# Nanobody design against a plasmid stabilization protein

The target is a plasmid stabilization protein from Alphaproteobacteria: MPSVRYTRRARNDVDEIIEYIAHDNPSAAETFFHRLVGKFYDLAQSPLMGREHTEFGAEVRLLPFGNYIIFYRPETSGVIIVRVLHGARHLPAAFNSEG

The starting binder is a nanobody, numbered sequentially along its chain: QVQLVESGGGVVQAGGSLRLSCAASGSDFRRVIKAWYRQAPGNVRRLVAAIGTARGRTNYEDSVRGRFTISRDNAENTVSLQMNSLKPEDTAIYYCNVREYELGPYSFGTSWGQGTQVTVSS

Co-folded model of the target and the binder:
């Protein structure tokens, strides 16, 4: 079965996004969470879906998701989610930061 | 399952203050969104204030901004709502709410307290 793994930074990214959405609309946060996790499993089943962007590291791929960008790498049996960042941020700086 | 127990409600004169508290048992407040909601008679339950875990960011309904303060205490697993300058329109049942989520196994759960009555008399 394809697997989804997460870096520490990716887990923190998801926490901040969910918190941000929930402050305005808690039901929207739940819906967004389910949609986001569903996309992670889509990526695990089709790891080449995102575009390769090696400026962020070997095998790093990006997939847009709403106002966010999912950064991930394919693995032997799935994917590892590396970051989830807002698309309006300066991505090279944000990718290398803690948040 | 997280269980939430509210306390601190009661009857108070307009202009007065109350402090609501919500204690969690069965879990800690690590990866949760904590909030207070209220439901006035004949109305739907509405968000009053929320506080997050990651950066502790707070959000308030416009009508309570500047009068109410949400806070958390990680050591005591509590979330509190300090309510100052109370008005009759603040009369409602106040509910503690915790939303928990996990990335593996994937879940998003919601827990509610039983509610505590706040009555603000003229």
């Amino acid at each position: 079965m394809p697997s989804v793994r997460y870096t520490r930074r990716a887990r923190n990214d998801v926490d901040e996004i969910i918190e941000y959405i929930a402050h305005d609309n808690p039901s929207a946060a739940e819906t967004f969470f389910h949609r986001l996790v569903g996309k992670f499993y889509d990526l695990a089943q089709s790891p080449l879906m995102g575009r390769e962007h090696t400026e962020f590291g070997a095998e790093v791929r990006l997939l847009p998701f709403g106002n966010y960008i999912i950064f991930y790498r394919p693995e032997t049996s799935g994917v590892i989610i590396v970051r989830v960042l807002h698309g309006a941020r300066h991505l090279p700086a944000a990718f290398n930061s803690e948040g | 399952q997280v269980q939430l127990v509210e306390s601190g409600g009661g009857v108070v004169q307009a202009g007065g203050s109350l402090r609501l508290s919500c204690a969690a048992s069965g879990s800690d407040f690590r990866r949760v969104i904590k909030a207070w909601y209220r439901q006035a008679p004949g109305n739907v339950r509405r968000l009053v204030a929320a506080i997050g875990t990651a950066r502790g960011r707070t959000n308030y309904e416009d009508s309570v901004r500047g009068r109410f303060t949400i806070s958390r205490d990680n050591a005591e697993n509590t979330v509190s709502l300090q309510m100052n300058s109370l008005k009759p329109e603040d009369t409602a049942i106040y509910y503690c709410n915790v939303r928990e989520y996990e990335l593996g196994p994937y879940s998003f759960g919601t827990s509610w307290g039983q509610g505590t009555q706040v009555t603000v008399s003229s």

Every structure and outcome here is a computed prediction, and no affinity has been measured.

## The CDR3 flank and the neighboring loops

Step 1 makes the swap Phe108Gly in the binder's CDR3, where the phenyl ring rests against target Glu30 and Phe33. Introducing it lowers the predicted affinity relative to the template, the best design so far and for now the starting sequence. The variant has no reliable pose. Glycine removes the ring and loosens the backbone, so the loop probably loses both a nonpolar contact and some of its shape.

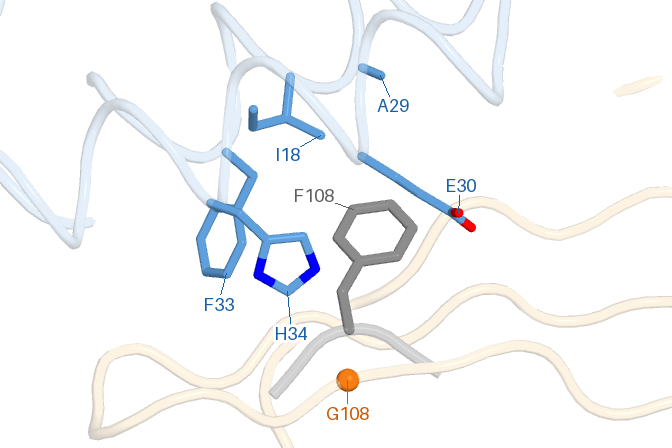
Phe108Gly near target Ile18, Ala29, Glu30, Phe33 and His34, with the old side chain in gray, the new one in orange and target residues in blue. Throughout, dashed lines are the polar contacts of just the one model drawn; the text goes by what most predictions agree on, which may be fewer bonds.

Step 2 is Thr58Ile in CDR2, at a threonine that only grazes target His23. Benchmarked against the template, the variant ranks about equally for predicted binding, and the swap is set aside. Ile58 makes no lasting contact, which suggests that its added nonpolar surface has nothing on the target to cover.

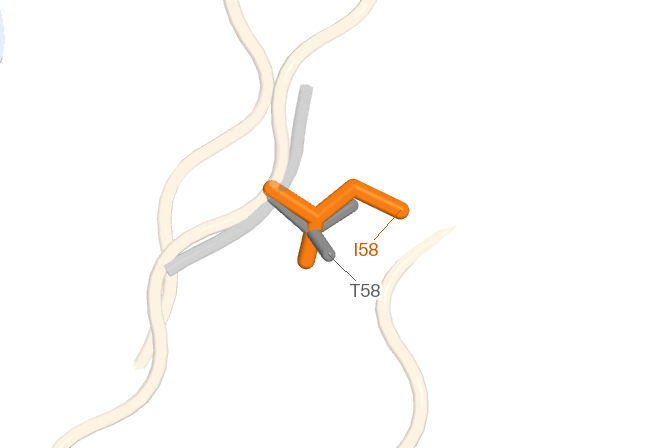
Thr58Ile, with the old binder laid onto the new pose and no target residue close enough to draw.

Step 3 combines Arg31Pro + Arg57Ser. In CDR1, Arg31 forms a salt bridge with target Asp15, while Arg57 in CDR2 brushes target Glu19 and His23. The modelled binder is likely looser than the template, which stays unchanged. No dependable pose emerges. The pair removes positive charge facing an acidic helix, and proline also restricts the CDR1 backbone. Either effect could matter, and the two swaps cannot be judged separately.

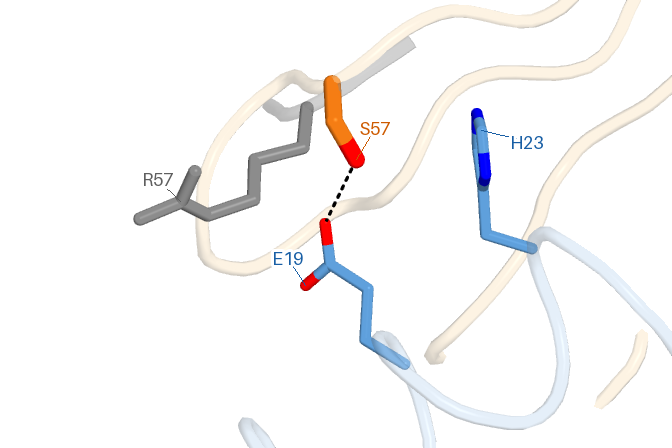
Arg57Ser beside target Glu19 and His23.

## The surface around target Asp15 and Glu19

Step 4 is Tyr101Trp in CDR3. The tyrosine hydrogen-bonds to target Asp15 and lies against that residue, Ile18 and Phe33. The variant's predicted affinity rises above the template's, and it becomes the new template. Trp101 keeps the hydrogen bond and the contacts with Ile18 and Phe33, and extends to target Glu19. Next door, binder Glu102 gains a salt bridge with target Arg11. The indole probably suits this site because it offers a broader nonpolar face while still carrying a hydrogen-bond donor.

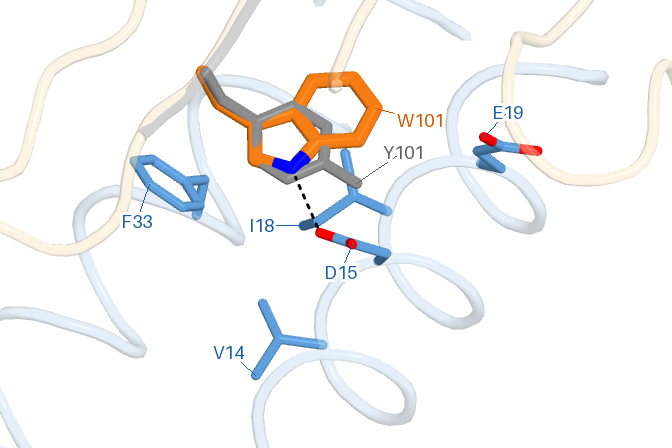
Tyr101Trp among target Val14, Asp15, Ile18, Glu19 and Phe33.

Step 5 is Ala54Ser in CDR2, where the alanine's backbone hydrogen-bonds to target Glu19. With this swap, predicted binding is essentially untouched, so the template keeps alanine. Ser54 preserves the backbone bond and adds a side-chain hydrogen bond to the same glutamate. Such a bond may do little more than replace the ones both groups already make with water.

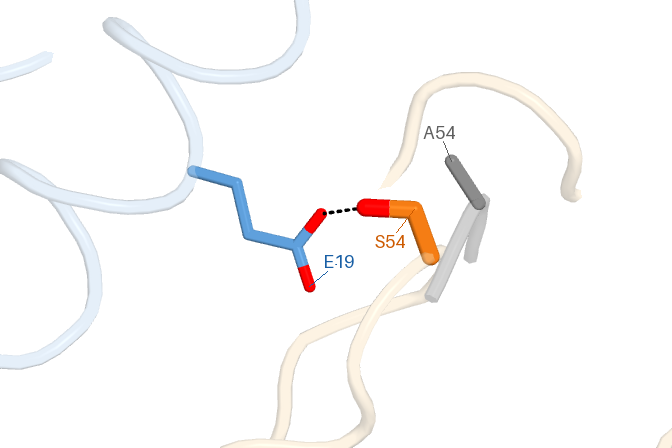
Ala54Ser beside target Glu19.

Step 6 makes the adjacent swap Arg55His, at an arginine that forms a salt bridge with target Glu16. Introducing histidine keeps the predicted affinity about the same, and the template is retained. His55 leans against Glu16 and hydrogen-bonds to target Glu19 through its backbone. Either the salt bridge is worth little or these contacts make up for it.

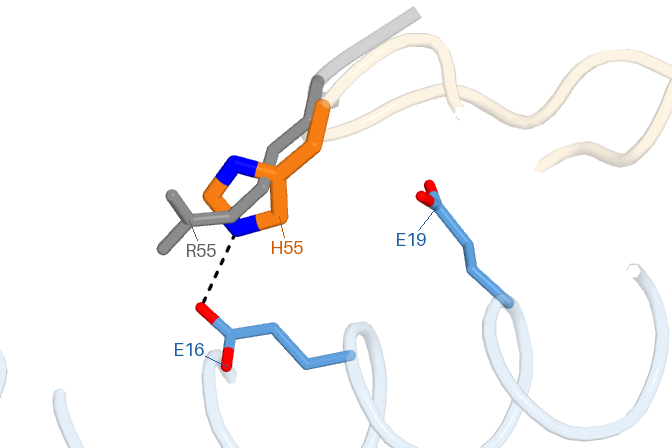
Arg55His beside target Glu16 and Glu19.

Step 7 pairs Ala54Ile + Tyr106Arg. Ala54 offers its backbone hydrogen bond to target Glu19, and Tyr106 in CDR3 covers target Phe33, His34 and Val37. Against the template, this variant ranks higher for predicted binding, and both swaps carry forward. Ile54 keeps the backbone bond and now packs against Asp15 and Glu19 of the target, while Arg106 lies along target Val37 and Tyr41.

Even acidic residues have methylene groups that a nonpolar side chain can cover, which may explain how isoleucine fits, although neither swap can claim the gain alone. The salt bridges from binder Arg31 to target Asp15 and from binder Glu102 to target Arg11 both disappear. So does a potentially repulsive approach of Arg31 to Arg11.

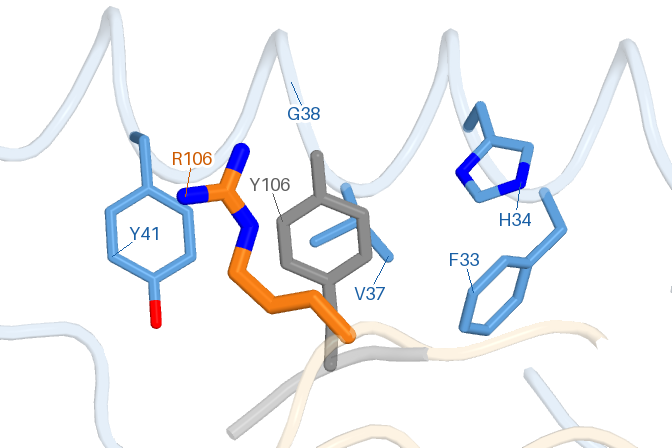
Tyr106Arg near target Phe33, His34, Val37, Gly38 and Tyr41.

## The patch around target Phe33 and the adjoining helix

Step 8 is Glu102Arg + Phe108Leu, both in CDR3. Glu102 makes only glancing contact with target Phe33, whereas Phe108 now spans target Ala29, Glu30, Phe33 and His34. The modelled binder is likely far looser than the template, and both swaps are dropped. Its placement on the target is uncertain. Leucine may be too small to replace the flat ring, and the charge reversal at 102 could bring repulsion from target Arg11.

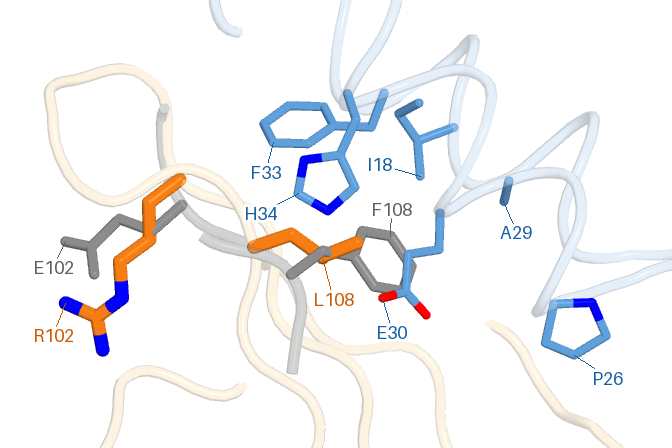
Glu102Arg + Phe108Leu near target Ile18, Pro26, Ala29, Glu30, Phe33 and His34.

Step 9 is Gly56Tyr in CDR2, at a glycine just within reach of target Glu19. The variant's predicted affinity stays roughly level with the template's, so glycine remains. Tyr56 finds no steady partner. Binder Ile54 gains contact with target Glu16, while binder Arg55 loses a backbone hydrogen bond to Glu19. The ring probably points away from the target, and the small shifts around it may cancel.

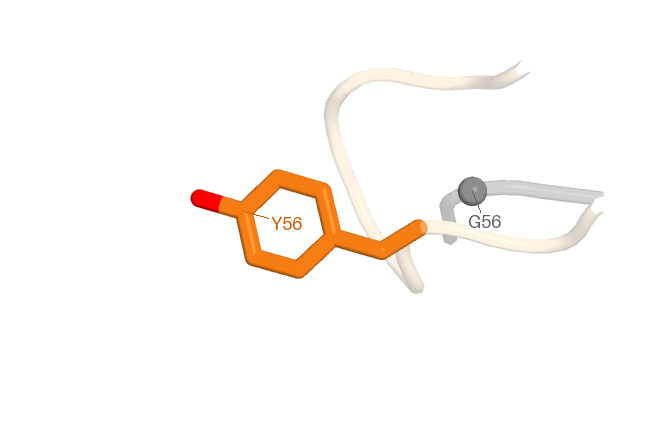
Gly56Tyr, with no target residue close enough to draw.

Step 10 is Ile33Thr in CDR1, where isoleucine sits against target Glu19 and Ala22. With threonine here, predicted binding is compromised, and the template keeps Ile33. Thr33 only skims those residues and target His23, and binder Arg57 loses its packing on His23. Binder Gly52 gains a backbone hydrogen bond to His23, and binder Arg31 recovers its salt bridge with target Asp15, along with its approach to the like-charged Arg11. These polar gains apparently cannot repay the loss of a snug nonpolar fit.

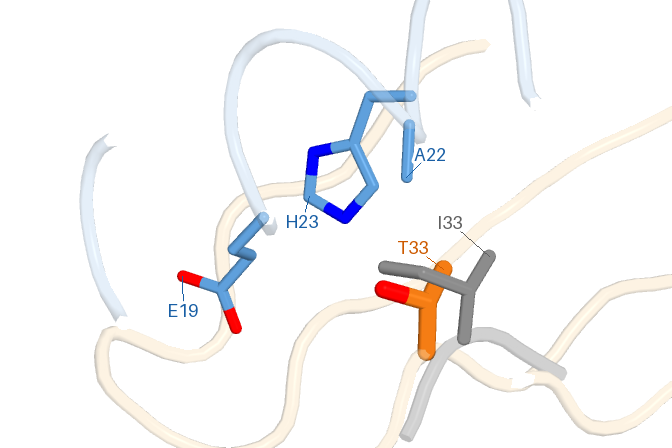
Ile33Thr beside target Glu19, Ala22 and His23.

Step 11 joins Asn59Asp + Phe108Leu. Asn59 in CDR2 rests on target His23 and hydrogen-bonds to its backbone, while Phe108 covers target Ala29, Glu30, Phe33 and His34. Introducing the pair sharply lowers the predicted affinity, and neither swap is kept. No trustworthy pose is found. Aspartate lacks asparagine's amide donor and brings negative charge toward an acidic surface. Leucine at 108 is again a suspect, but both of its appearances come with a second swap.

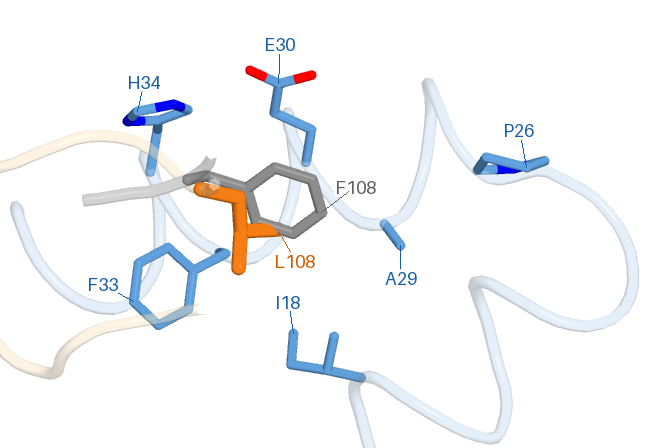
Phe108Leu near target Ile18, Pro26, Ala29, Glu30, Phe33 and His34.

Step 12 is Trp101Leu + Arg106Met. Trp101 hydrogen-bonds to target Asp15 and packs against it, Ile18, Glu19 and Phe33, while Arg106 touches target Val37 and Tyr41. Benchmarked against the template, the variant ranks far lower for predicted binding and is discarded. It has no convincing pose. Leucine offers neither the indole's breadth nor its donor, which makes it a plausible cause, though methionine may contribute too.

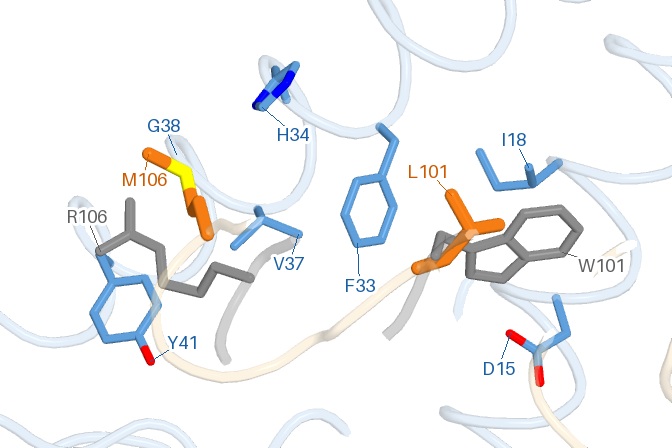
Trp101Leu + Arg106Met near target Asp15, Ile18, Phe33, His34, Val37, Gly38 and Tyr41.

## From target His23 across the CDR contacts

Step 13 is Arg57Leu in CDR2, where the arginine lies against target His23. The modelled binder is likely tighter than the template and replaces it. Leu57 holds on to His23 and also reaches target Tyr20. Binder Arg55 meanwhile trades its salt bridge with target Glu16 for simple packing. A compact nonpolar side chain probably fits these two rings better than a long, charged one does.

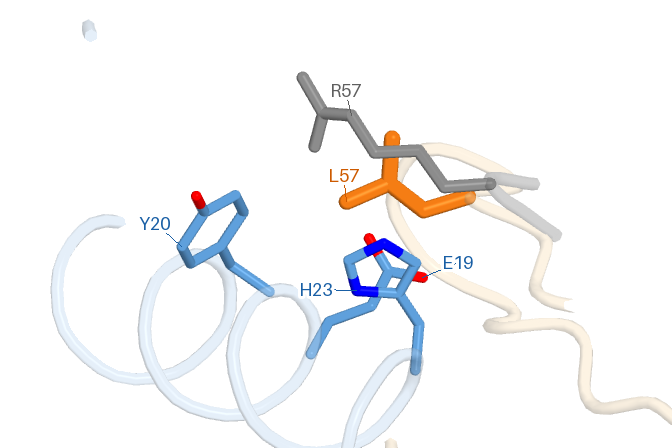
Arg57Leu beside target Glu19, Tyr20 and His23.

Step 14 combines Lys34Ser + Arg106Pro. Lys34 in CDR1 has no regular contact with the target, and Arg106 rests on target Val37 and Tyr41. The variant's predicted affinity climbs above the template's, and both swaps are adopted. Ser34 also stays clear of the target, while Pro106 packs against target Phe33 and Val37. Elsewhere, binder Ile54 reaches target Glu16, binder Leu57 reaches Glu19, and binder Glu102 regains its salt bridge with Arg11. Proline may steady CDR3 while covering a nonpolar patch, but an indirect effect of serine cannot be excluded.

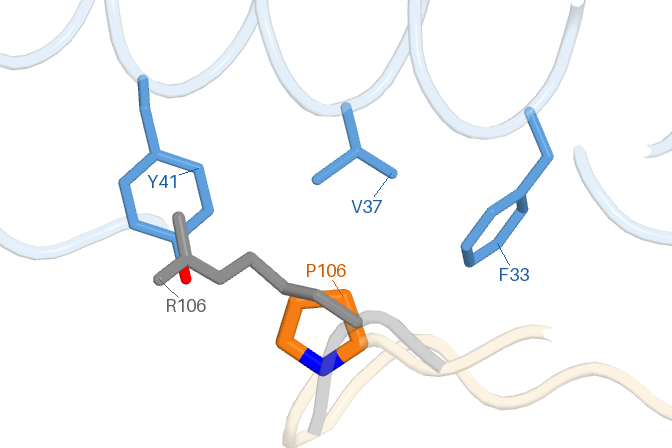
Arg106Pro near target Phe33, Val37 and Tyr41.

Step 15 is Ile54Ala + Trp101Tyr, which restores two starting residues. Ile54 covers target Asp15, Glu16 and Glu19 and hydrogen-bonds to Glu19 through its backbone. Trp101 donates its bond to Asp15 and packs against Asp15, Ile18, Glu19 and Phe33. With both reverted, predicted binding is severely compromised, so the template stands.

Ala54 keeps the backbone bond but packs only against Asp15. Tyr101 retains Ile18 and Phe33 but makes no hydrogen bond. Binder Ala50, Leu57 and Leu103 lose contact with target His23, Tyr20 and Phe33, respectively. New backbone bonds from binder Leu57 to Glu19 and from Thr58 to His23 evidently do not compensate. The larger pair seems to support packing well beyond its own positions.

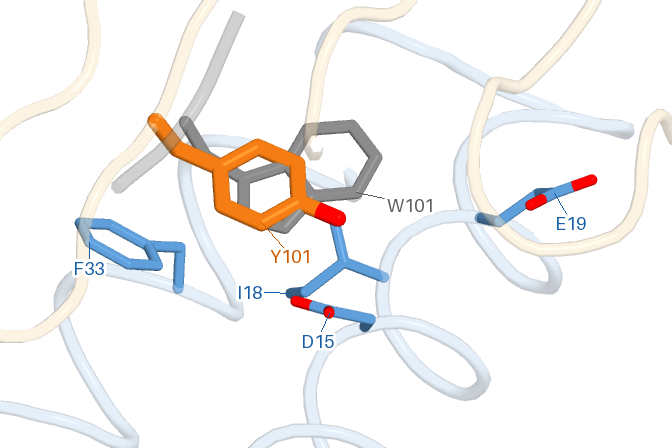
Trp101Tyr among target Asp15, Ile18, Glu19 and Phe33.

Step 16 is Arg31Tyr in CDR1, where the arginine now packs against target Asp15 without a salt bridge. Introducing tyrosine greatly lowers the predicted affinity, and Arg31 stays. Tyr31 has no stable contact. Binder Arg30 forms a salt bridge with Asp15, binder Val32 meets target Ile18, and binder Thr58 gains a backbone bond to target His23. However, binder Ala50, Ile54 and Leu57 lose packing against target His23, Glu16 and Glu19, respectively. Arginine may help seat CDR1 and thereby CDR2, although its own modest contact does not explain so large a drop.

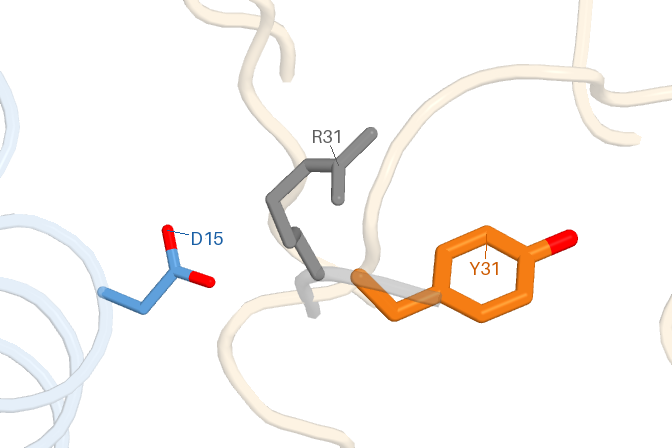
Arg31Tyr beside target Asp15.

## The whole interface

The best design is the template from step 14, carrying Lys34Ser + Ala54Ile + Arg57Leu + Tyr101Trp + Tyr106Pro relative to the start. It ranks far above the starting binder for predicted binding, and its interface is modelled with confidence.

Its sequence is: QVQLVESGGGVVQAGGSLRLSCAASGSDFRRVISAWYRQAPGNVRRLVAAIGTIRGLTNYEDSVRGRFTISRDNAENTVSLQMNSLKPEDTAIYYCNVREWELGPPSFGTSWGQGTQVTVSS

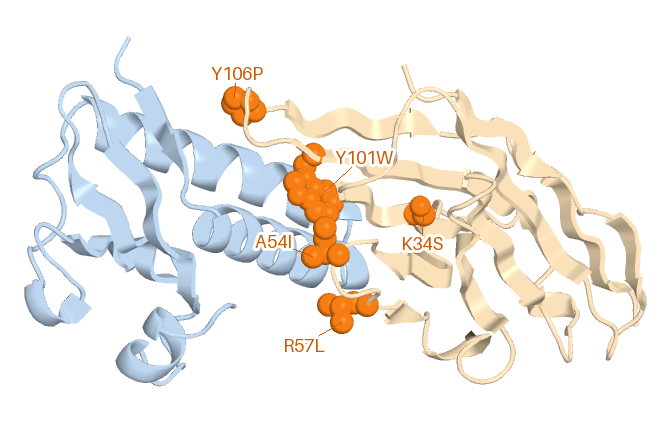
The final complex, with the target in pale blue, the binder in pale orange and the side chains that differ from the start as orange spheres.

The predictions favor close packing across the target's helical face, with CDR3 surrounding target Phe33. Binder position 101 suits tryptophan, a broad ring that covers target Ile18 and Phe33 while donating a hydrogen bond to Asp15. Position 108 favors keeping phenylalanine against target Ala29, Glu30 and Phe33. Pro106 fits against target Phe33 and Val37, though it is never tested alone. Binder Leu103 covers target Tyr6, Arg11, Val14 and Phe33, and binder Arg99 meets Pro26 and Glu30, but neither is varied.

Along the acidic helix, the predictions favor nonpolar side chains backed by hydrogen bonds from the CDR2 backbone to target Glu19. Binder Ile33 fits over target Ala22, Leu57 against Tyr20 and His23, and Ile54, adopted as part of a pair, along Asp15, Glu16 and Glu19. Binder Arg31 is best kept beside target Asp15, and Asn59 beside the His23 backbone.

The models argue against shrinking the rings at binder positions 101 and 108, placing a small polar residue at 33, or putting tyrosine at 31. Arginine at 102, aspartate at 59 and proline at 31 are also suspect, although each appears only with another swap. Added bulk at 56 or 58 brings no predicted gain. Salt bridges come and go without tracking the outcomes, so the predictions favor preserving the packing over adding a polar contact at its expense.